An arginine on one helix of the target, a nitroreductase domain-containing protein from an unclassified Rhodococcus, meets aromatic, aliphatic, hydroxyl and acidic side chains of the starting nanobody all at once. All structures and binding outcomes here are predictions from computer-built interfaces, not measurements.

Target sequence: MKTLGKSYKESAQTEAPIARILADRSSPRSFDPDHVIDAESVSSMLEAARWAPSGSNSQPRRFVVGVRGTETFDLLASVLGAGNRLWAPRASMLVLAIRVDTAPDGKPYKTADYDTGQAVACLVIQAHHLGLVARQMAGFDAARAAELLGLSAHLVPRTITAVGAAGSLDALDAGTAEKENEPRERIPLETLVLRRD

Starting nanobody: QVQLQESGGGLVQAGGSLRLSCAVSGSFIRIIFIDWYRQAPGKQRELVASLLGEDRTDYADSVKGRFTITRDNAKNTVYLQMNSLKPEDTAVYYCHAFIRNLGIPGGRRLYWGQGTQVTVSS

Modelled complex:
């Protein structure tokens, strides 16, 4: 039996029962810098993203994948915002999610951003199924990433996801470690739901 | 094996200049990025300047136009030239870097230096 990915972060305190993998998933900043991700795991996570739903099966997302030790990883690490540069290079993989704004015939994809987010969520859940953890980041220089990768204007970088084995809280600098102690909270279900009879 | 060593700190009058160095020990290394931080007593550590990838530089608003970051790849050293120093620049300055060691498979790691004191007298 495979053990789901779990970090030092507490499981969600839920108001209703949910699948264990959803309750245990979190977004830790500490990764084991010695973990080496295998090619099967990378393919499995990308496959999970590939099977995410999208509007009219338009699939308006693309990925750039950097495994630690490669030039692509180093490129993605170099465009991270300063706060994320403090920890994310310890991950064994960085994945850039790219929204595709238009079809080859020029027609806009109306739900491209939404569909890209769903694919990344599937990738993250698959990472936990494989015993890994992940943290999605918006804090990076998207324009510079697009420039360095030679992306056409309709290919828009949206997030970078760090993936790897969970590290210990003790490995983080004090400021980053303090952020990791913040309680995991959500607004009440009553607030989340604007209308239910 | 790989270590970061800051140097070049000291006491200087307001309006003066200092050049800090962050030297990376070891042969066959490549600096992927380097950030200069500073921390004054009783204050949070703050980012000052960054050298990202090959040639991109960023500066905190408080130091723009006064500080310049440069790299000497032959010496594996990054410099922070600090001009027009103010008492508010008084702090311990640290370098933080993501470094590829070409001699070690998978040899990419984050490093902190131990810091160098800069004191600017009024």

Numbering runs sequentially along each chain, rather than by an antibody scheme. That arginine is the target's Arg85, and substitutions always refer to the binder.

## Round 1: position 33

With p.Phe33Arg, the design comes out far behind the starting nanobody in the prediction. In CDR1, Phe33 rests against the target's Ala77, Arg85 and Pro89, whereas the variant cannot be placed reliably. Losing a flat, nonpolar ring and adding positive charge beside Arg85 could both hurt.

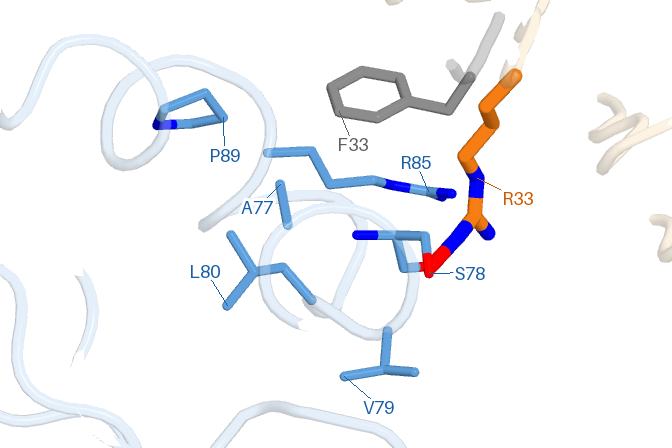
Close-up of p.Phe33Arg near target Ala77, Arg85 and Pro89, with the old side chain gray, the new one orange and target residues blue. Dashes in these pictures mark polar contacts in a single prediction; the text follows the consensus of the predictions, so the two can differ.

## Round 2: positions 35 and 96

The pair p.Asp35Glu + p.His96Trp lands far behind the running best in the prediction. Asp35 in CDR1 forms a salt bridge with target Arg85, and His96 in CDR3 touches target Leu86. No dependable binding mode emerges for the variant. Both replacements are larger, so crowding is plausible, but neither can be singled out.

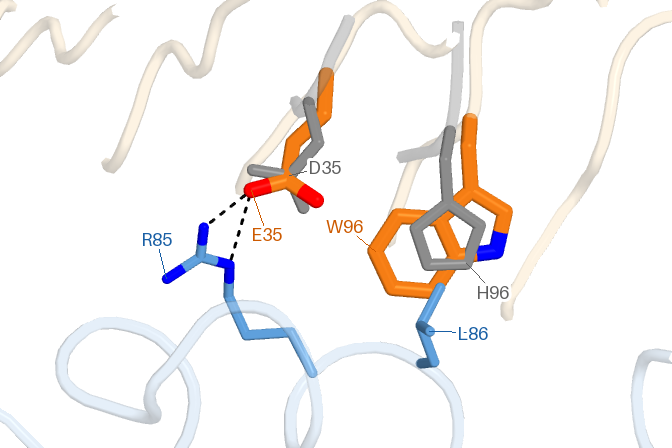
Substitutions p.Asp35Glu + p.His96Trp beside target Arg85 and Leu86.

## Round 3: positions 30 and 34

Together, p.Arg30Lys + p.Ile34Leu come out ahead in the prediction and are carried forward. In CDR1, Lys30 gives up the arginine's salt bridge to target Glu71, and position 34 makes no lasting target contact before or after. Binder Arg109 newly leans against target Pro33. These contacts do not clearly explain the gain or show which substitution supplies it.

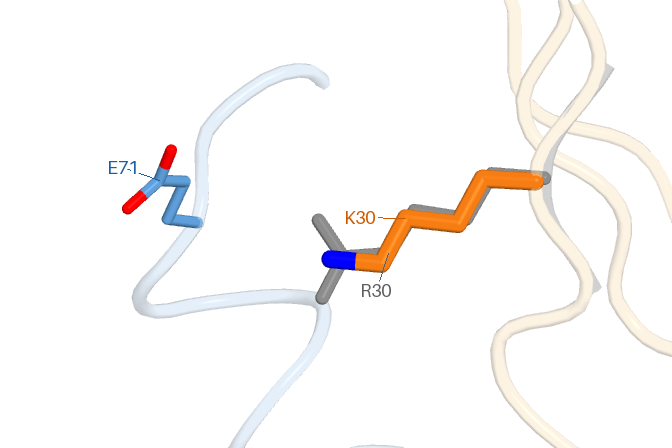
Substitution p.Arg30Lys with target Glu71.

## Round 4: positions 50 and 110

The prediction puts p.Ser50Asn + p.Leu110Ile far behind the running best. Ser50 in CDR2 hydrogen-bonds to target Arg85, while Leu110 in CDR3 lies against target Trp87, Pro89 and Arg90. The variant's placement is too uncertain to reveal which change disturbs the fit.

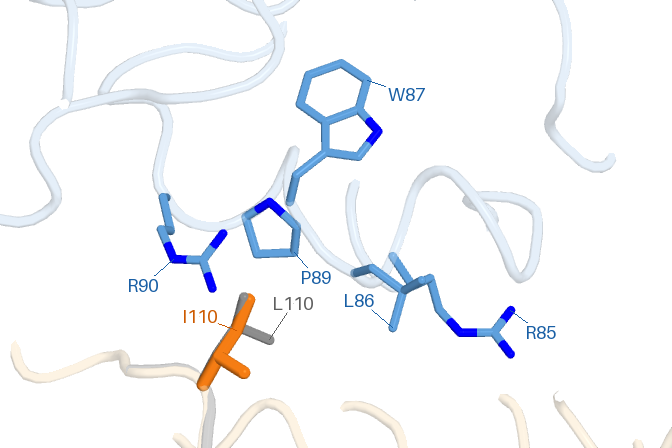
Substitution p.Leu110Ile near target Trp87, Pro89 and Arg90.

## Round 5: positions 50 and 56

For p.Ser50Gly + p.Arg56Tyr the predicted outcome is level, so the running best stands. Gly50 drops the hydrogen bond to target Arg85. Also in CDR2, Tyr56 trades a salt bridge with target Asp141 for contact with target Arg144, which loses its bridge to binder Asp55. New hydrogen bonds may compensate, linking binder Tyr37 to the target's Ala82 backbone and the binder's Leu52 backbone to Arg144.

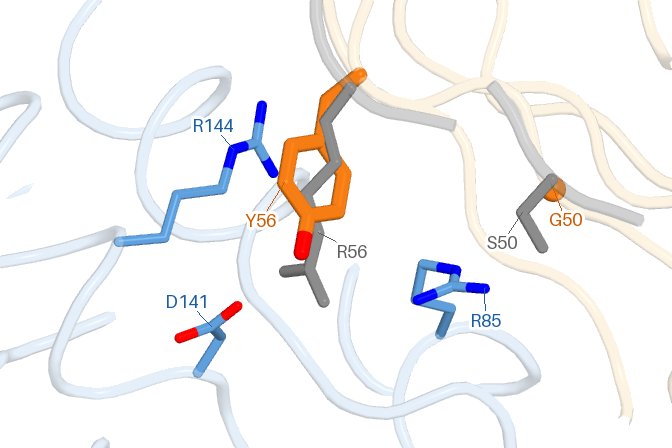
Substitutions p.Ser50Gly + p.Arg56Tyr with target Arg85, Asp141 and Arg144.

## Round 6: position 100

Substitution p.Arg100Tyr draws level with the running best in the prediction. At this stage, Arg100 in CDR3 only grazes target Glu71 and Asp74, and tyrosine finds no regular partner. There is apparently little to lose.

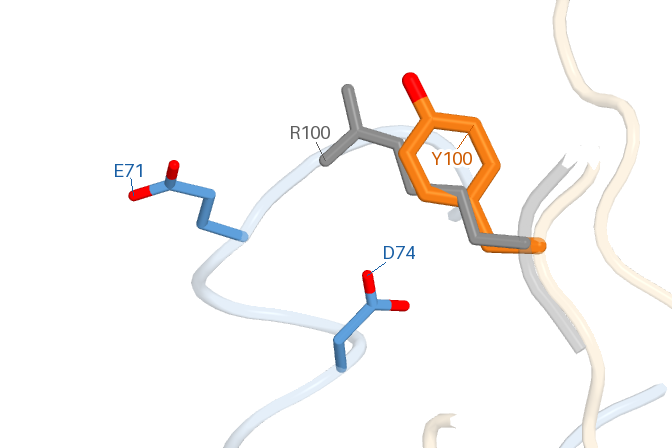
Substitution p.Arg100Tyr near target Glu71 and Asp74.

## Round 7: position 32

With p.Ile32Arg, the design falls far behind in the prediction. Ile32 in CDR1 sits against target Asp74, and arginine keeps that contact while adding salt bridges to Asp74 and Glu71. However, binder Asp55 loses its bridge to target Arg144, and binder Arg56 now lies near that same positive charge. The long side chain may shift the whole fit, so judge new salt bridges alongside what changes elsewhere.

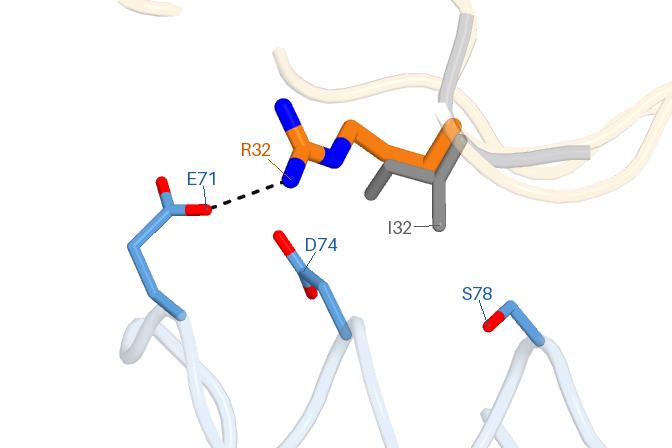
Substitution p.Ile32Arg with target Glu71, Asp74 and Ser78.

## Round 8: position 50

On its own, p.Ser50Asn comes out far behind in the prediction. Serine's hydrogen bond to target Arg85 fades to a glancing contact, and binder Arg56 approaches the like charge of target Arg144. Since glycine is tolerated in round 5, albeit with a second substitution, asparagine's bulk seems a likelier problem than the missing bond. This change could suffice to explain round 4.

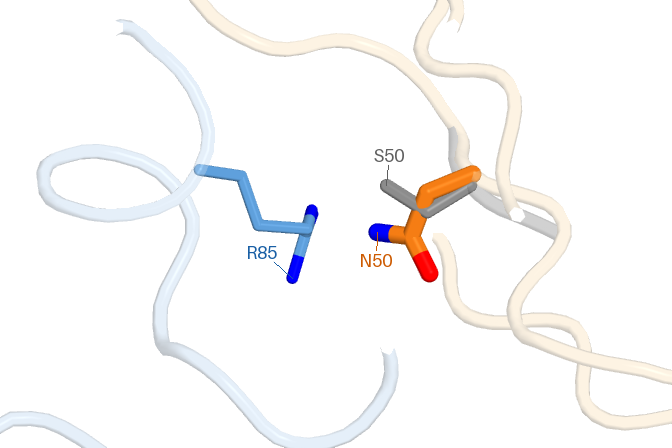
Substitution p.Ser50Asn beside target Arg85.

## Round 9: position 33

The prediction leaves p.Phe33Pro far behind the running best. The ring that covers target Ala77, Arg85 and Pro89 is gone, and no trustworthy complex emerges. Proline is nonpolar but short, and it constrains the backbone. Together with round 1, this suggests that the patch needs phenylalanine's broad face.

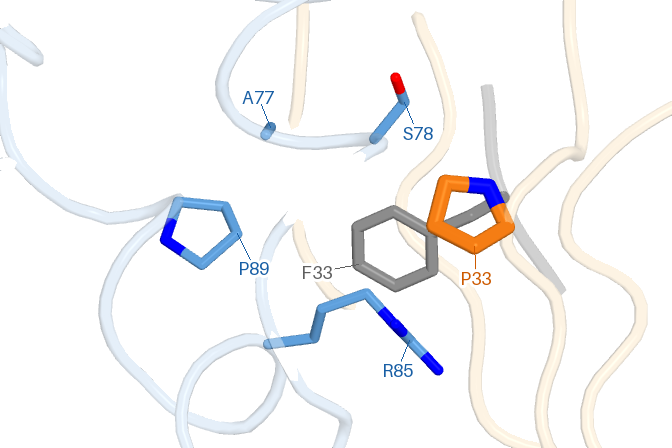
Substitution p.Phe33Pro near target Ala77, Arg85 and Pro89.

## Round 10: position 98

Substitution p.Phe98Tyr ties in the prediction and is not kept. Phe98 in CDR3 contacts target Phe73, Ala77 and Pro89. Tyrosine keeps the first two, leaves Pro89 and hydrogen-bonds to target Asp74. Meanwhile, binder Arg100 takes over from Arg108 in bonding to target Gly69 and Asp74, so gains and losses seem to cancel.

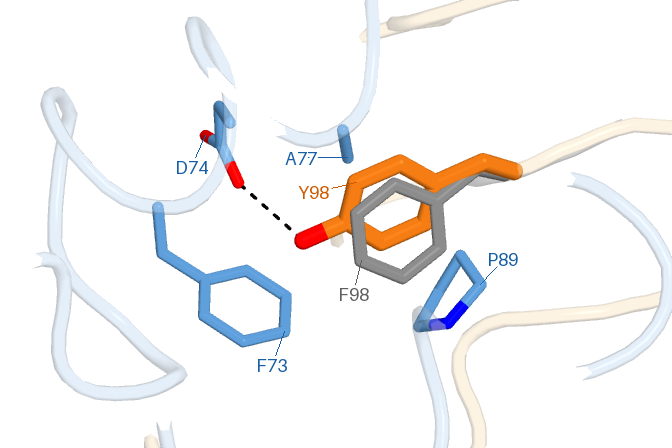
Substitution p.Phe98Tyr among target Phe73, Asp74, Ala77 and Pro89.

## Round 11: positions 35 and 98

Combining p.Asp35Glu + p.Phe98Trp sends the design far behind in the prediction. Glu35 preserves the salt bridge to target Arg85. Trp98 reaches target Arg68 and hydrogen-bonds to Asp74, but leaves Ala77, as does binder Phe33. The binder also loses its Asp55 bridge to target Arg144 and its Arg109 hydrogen bond to target Pro33. Added bulk may pry the surfaces apart, though neither substitution is tested alone.

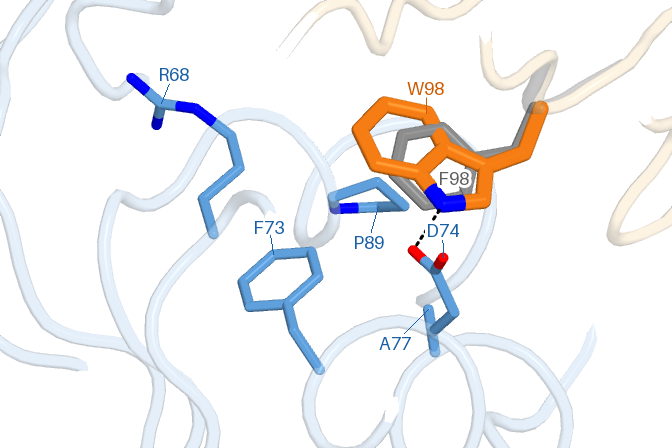
Substitution p.Phe98Trp with target Arg68, Phe73, Asp74, Ala77 and Pro89.

## Round 12: position 108

With p.Arg108Gly, the design comes out ahead in the prediction and becomes the running best. Arg108 in CDR3 hydrogen-bonds to the target's Gly69 backbone and forms a salt bridge with Asp74, whereas glycine merely brushes target Arg68. Binder Arg100 moves in, bonding to Gly69 and lying against Asp74. The two arginines may compete for one spot, and glycine may also let the loop settle.

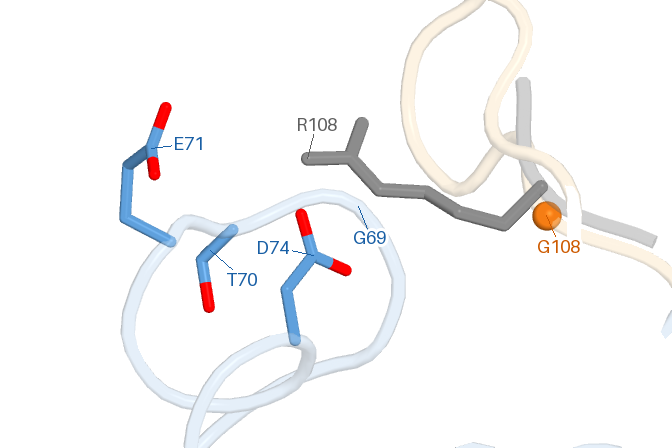
Substitution p.Arg108Gly near target Gly69, Glu71 and Asp74.

## Round 13: position 55

The prediction places p.Asp55Val level with the new running best. Valine in CDR2 gives up the salt bridge to target Arg144 and scarcely reaches it. That bridge appears dispensable, so its loss alone is unlikely to explain rounds 7 and 11.

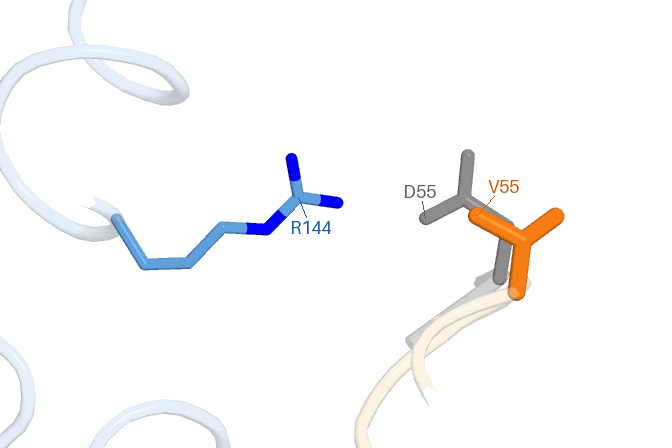
Substitution p.Asp55Val beside target Arg144.

## Round 14: position 56

Tried alone, p.Arg56Tyr comes out even in the prediction. Tyrosine again exchanges the bridge to target Asp141 for contact with target Arg144, and binder Asp55 loses its bridge too. A ring lying against arginine may be a fair substitute for these charge pairs.

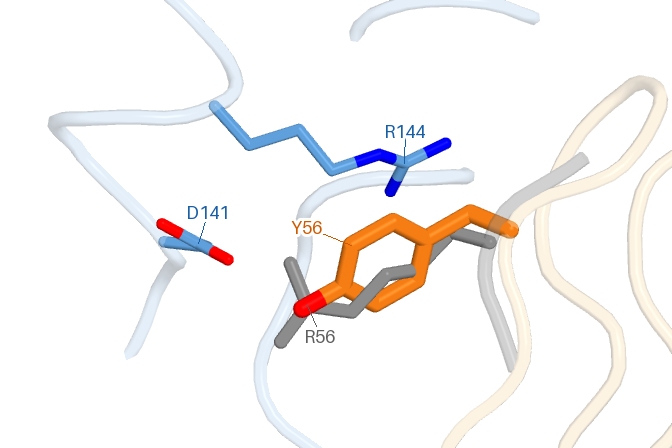
Substitution p.Arg56Tyr with target Asp141 and Arg144.

## Round 15: positions 55 and 106

Neither ahead nor behind in the prediction, p.Asp55Asn + p.Gly106Pro leaves the running best in place. Asn55 lets go of target Arg144. In CDR3, Pro106 replaces a backbone hydrogen bond to target Arg68 with nonpolar contact at target Val36. Binder Arg56 leaves target Asp141 for Arg144 and the Ser78 backbone, suggesting that this region has several comparable arrangements.

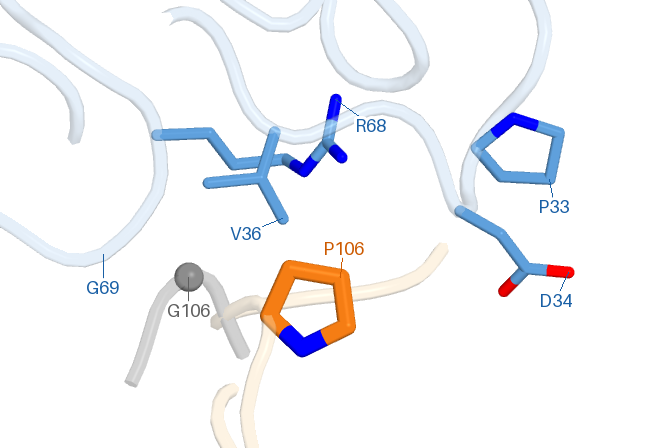
Substitution p.Gly106Pro near target Val36, Arg68 and Gly69.

## Round 16: position 110

By itself, p.Leu110Ile holds level in the prediction. Isoleucine touches the same target Trp87, Pro89 and Arg90 as leucine, so either branched shape seems to serve. This further implicates p.Ser50Asn in round 4.

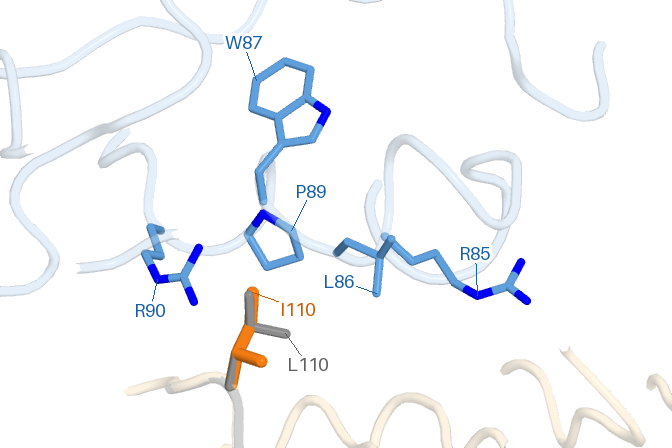
Substitution p.Leu110Ile against target Trp87, Pro89 and Arg90.

## Round 17: positions 55 and 104

The pair p.Asp55Asn + p.Ile104Arg comes out level in the prediction and is not kept. Asn55 retains only faint contact with target Arg144, which binder Arg56 now leans on. In CDR3, Ile104 has no regular target partner and arginine only skims target Asp34, so the added charge seems to achieve little. Binder Arg100 also loses some contact with target Asp74.

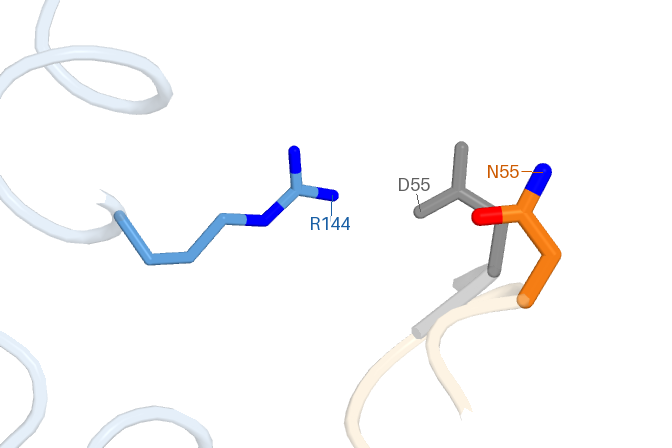
Substitution p.Asp55Asn near target Arg144.

## What the target wants

The best design carries p.Arg30Lys + p.Ile34Leu + p.Arg108Gly and comes out far ahead of the start in the prediction, with a confidently modelled interface.

Final nanobody: QVQLQESGGGLVQAGGSLRLSCAVSGSFIKIIFLDWYRQAPGKQRELVASLLGEDRTDYADSVKGRFTITRDNAKNTVYLQMNSLKPEDTAVYYCHAFIRNLGIPGGGRLYWGQGTQVTVSS

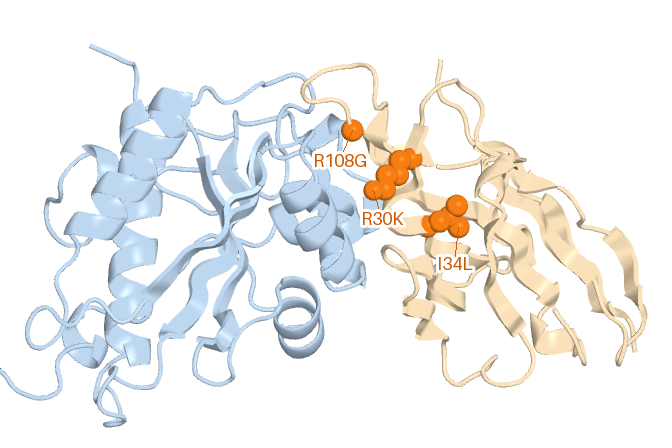
The whole final complex, with the target pale blue, the binder pale orange and side chains that differ from the start as orange spheres.

The predictions favor a close fit over the target's helical surface from Phe73 to Arg90. On the binder, that means phenylalanine at 33, phenylalanine or tyrosine at 98, leucine or isoleucine at 110, and isoleucine retained at 32. Around target Arg85, they favor a small residue at 50 and keeping Asp35. Binder Tyr37, His96 and Trp112 cover target Leu86, though none is varied alone.

Beside target Gly69 and Asp74, the favored arrangement is binder Arg100 with glycine at 108. Binder positions 55 and 56 are more forgiving, and their salt bridges appear optional.

The predictions argue against arginine or proline at binder position 33, arginine at 32, asparagine at 50, and glutamate at 35 combined with tryptophan at 96 or 98. Preserving the central fit appears to matter more than adding charge pairs.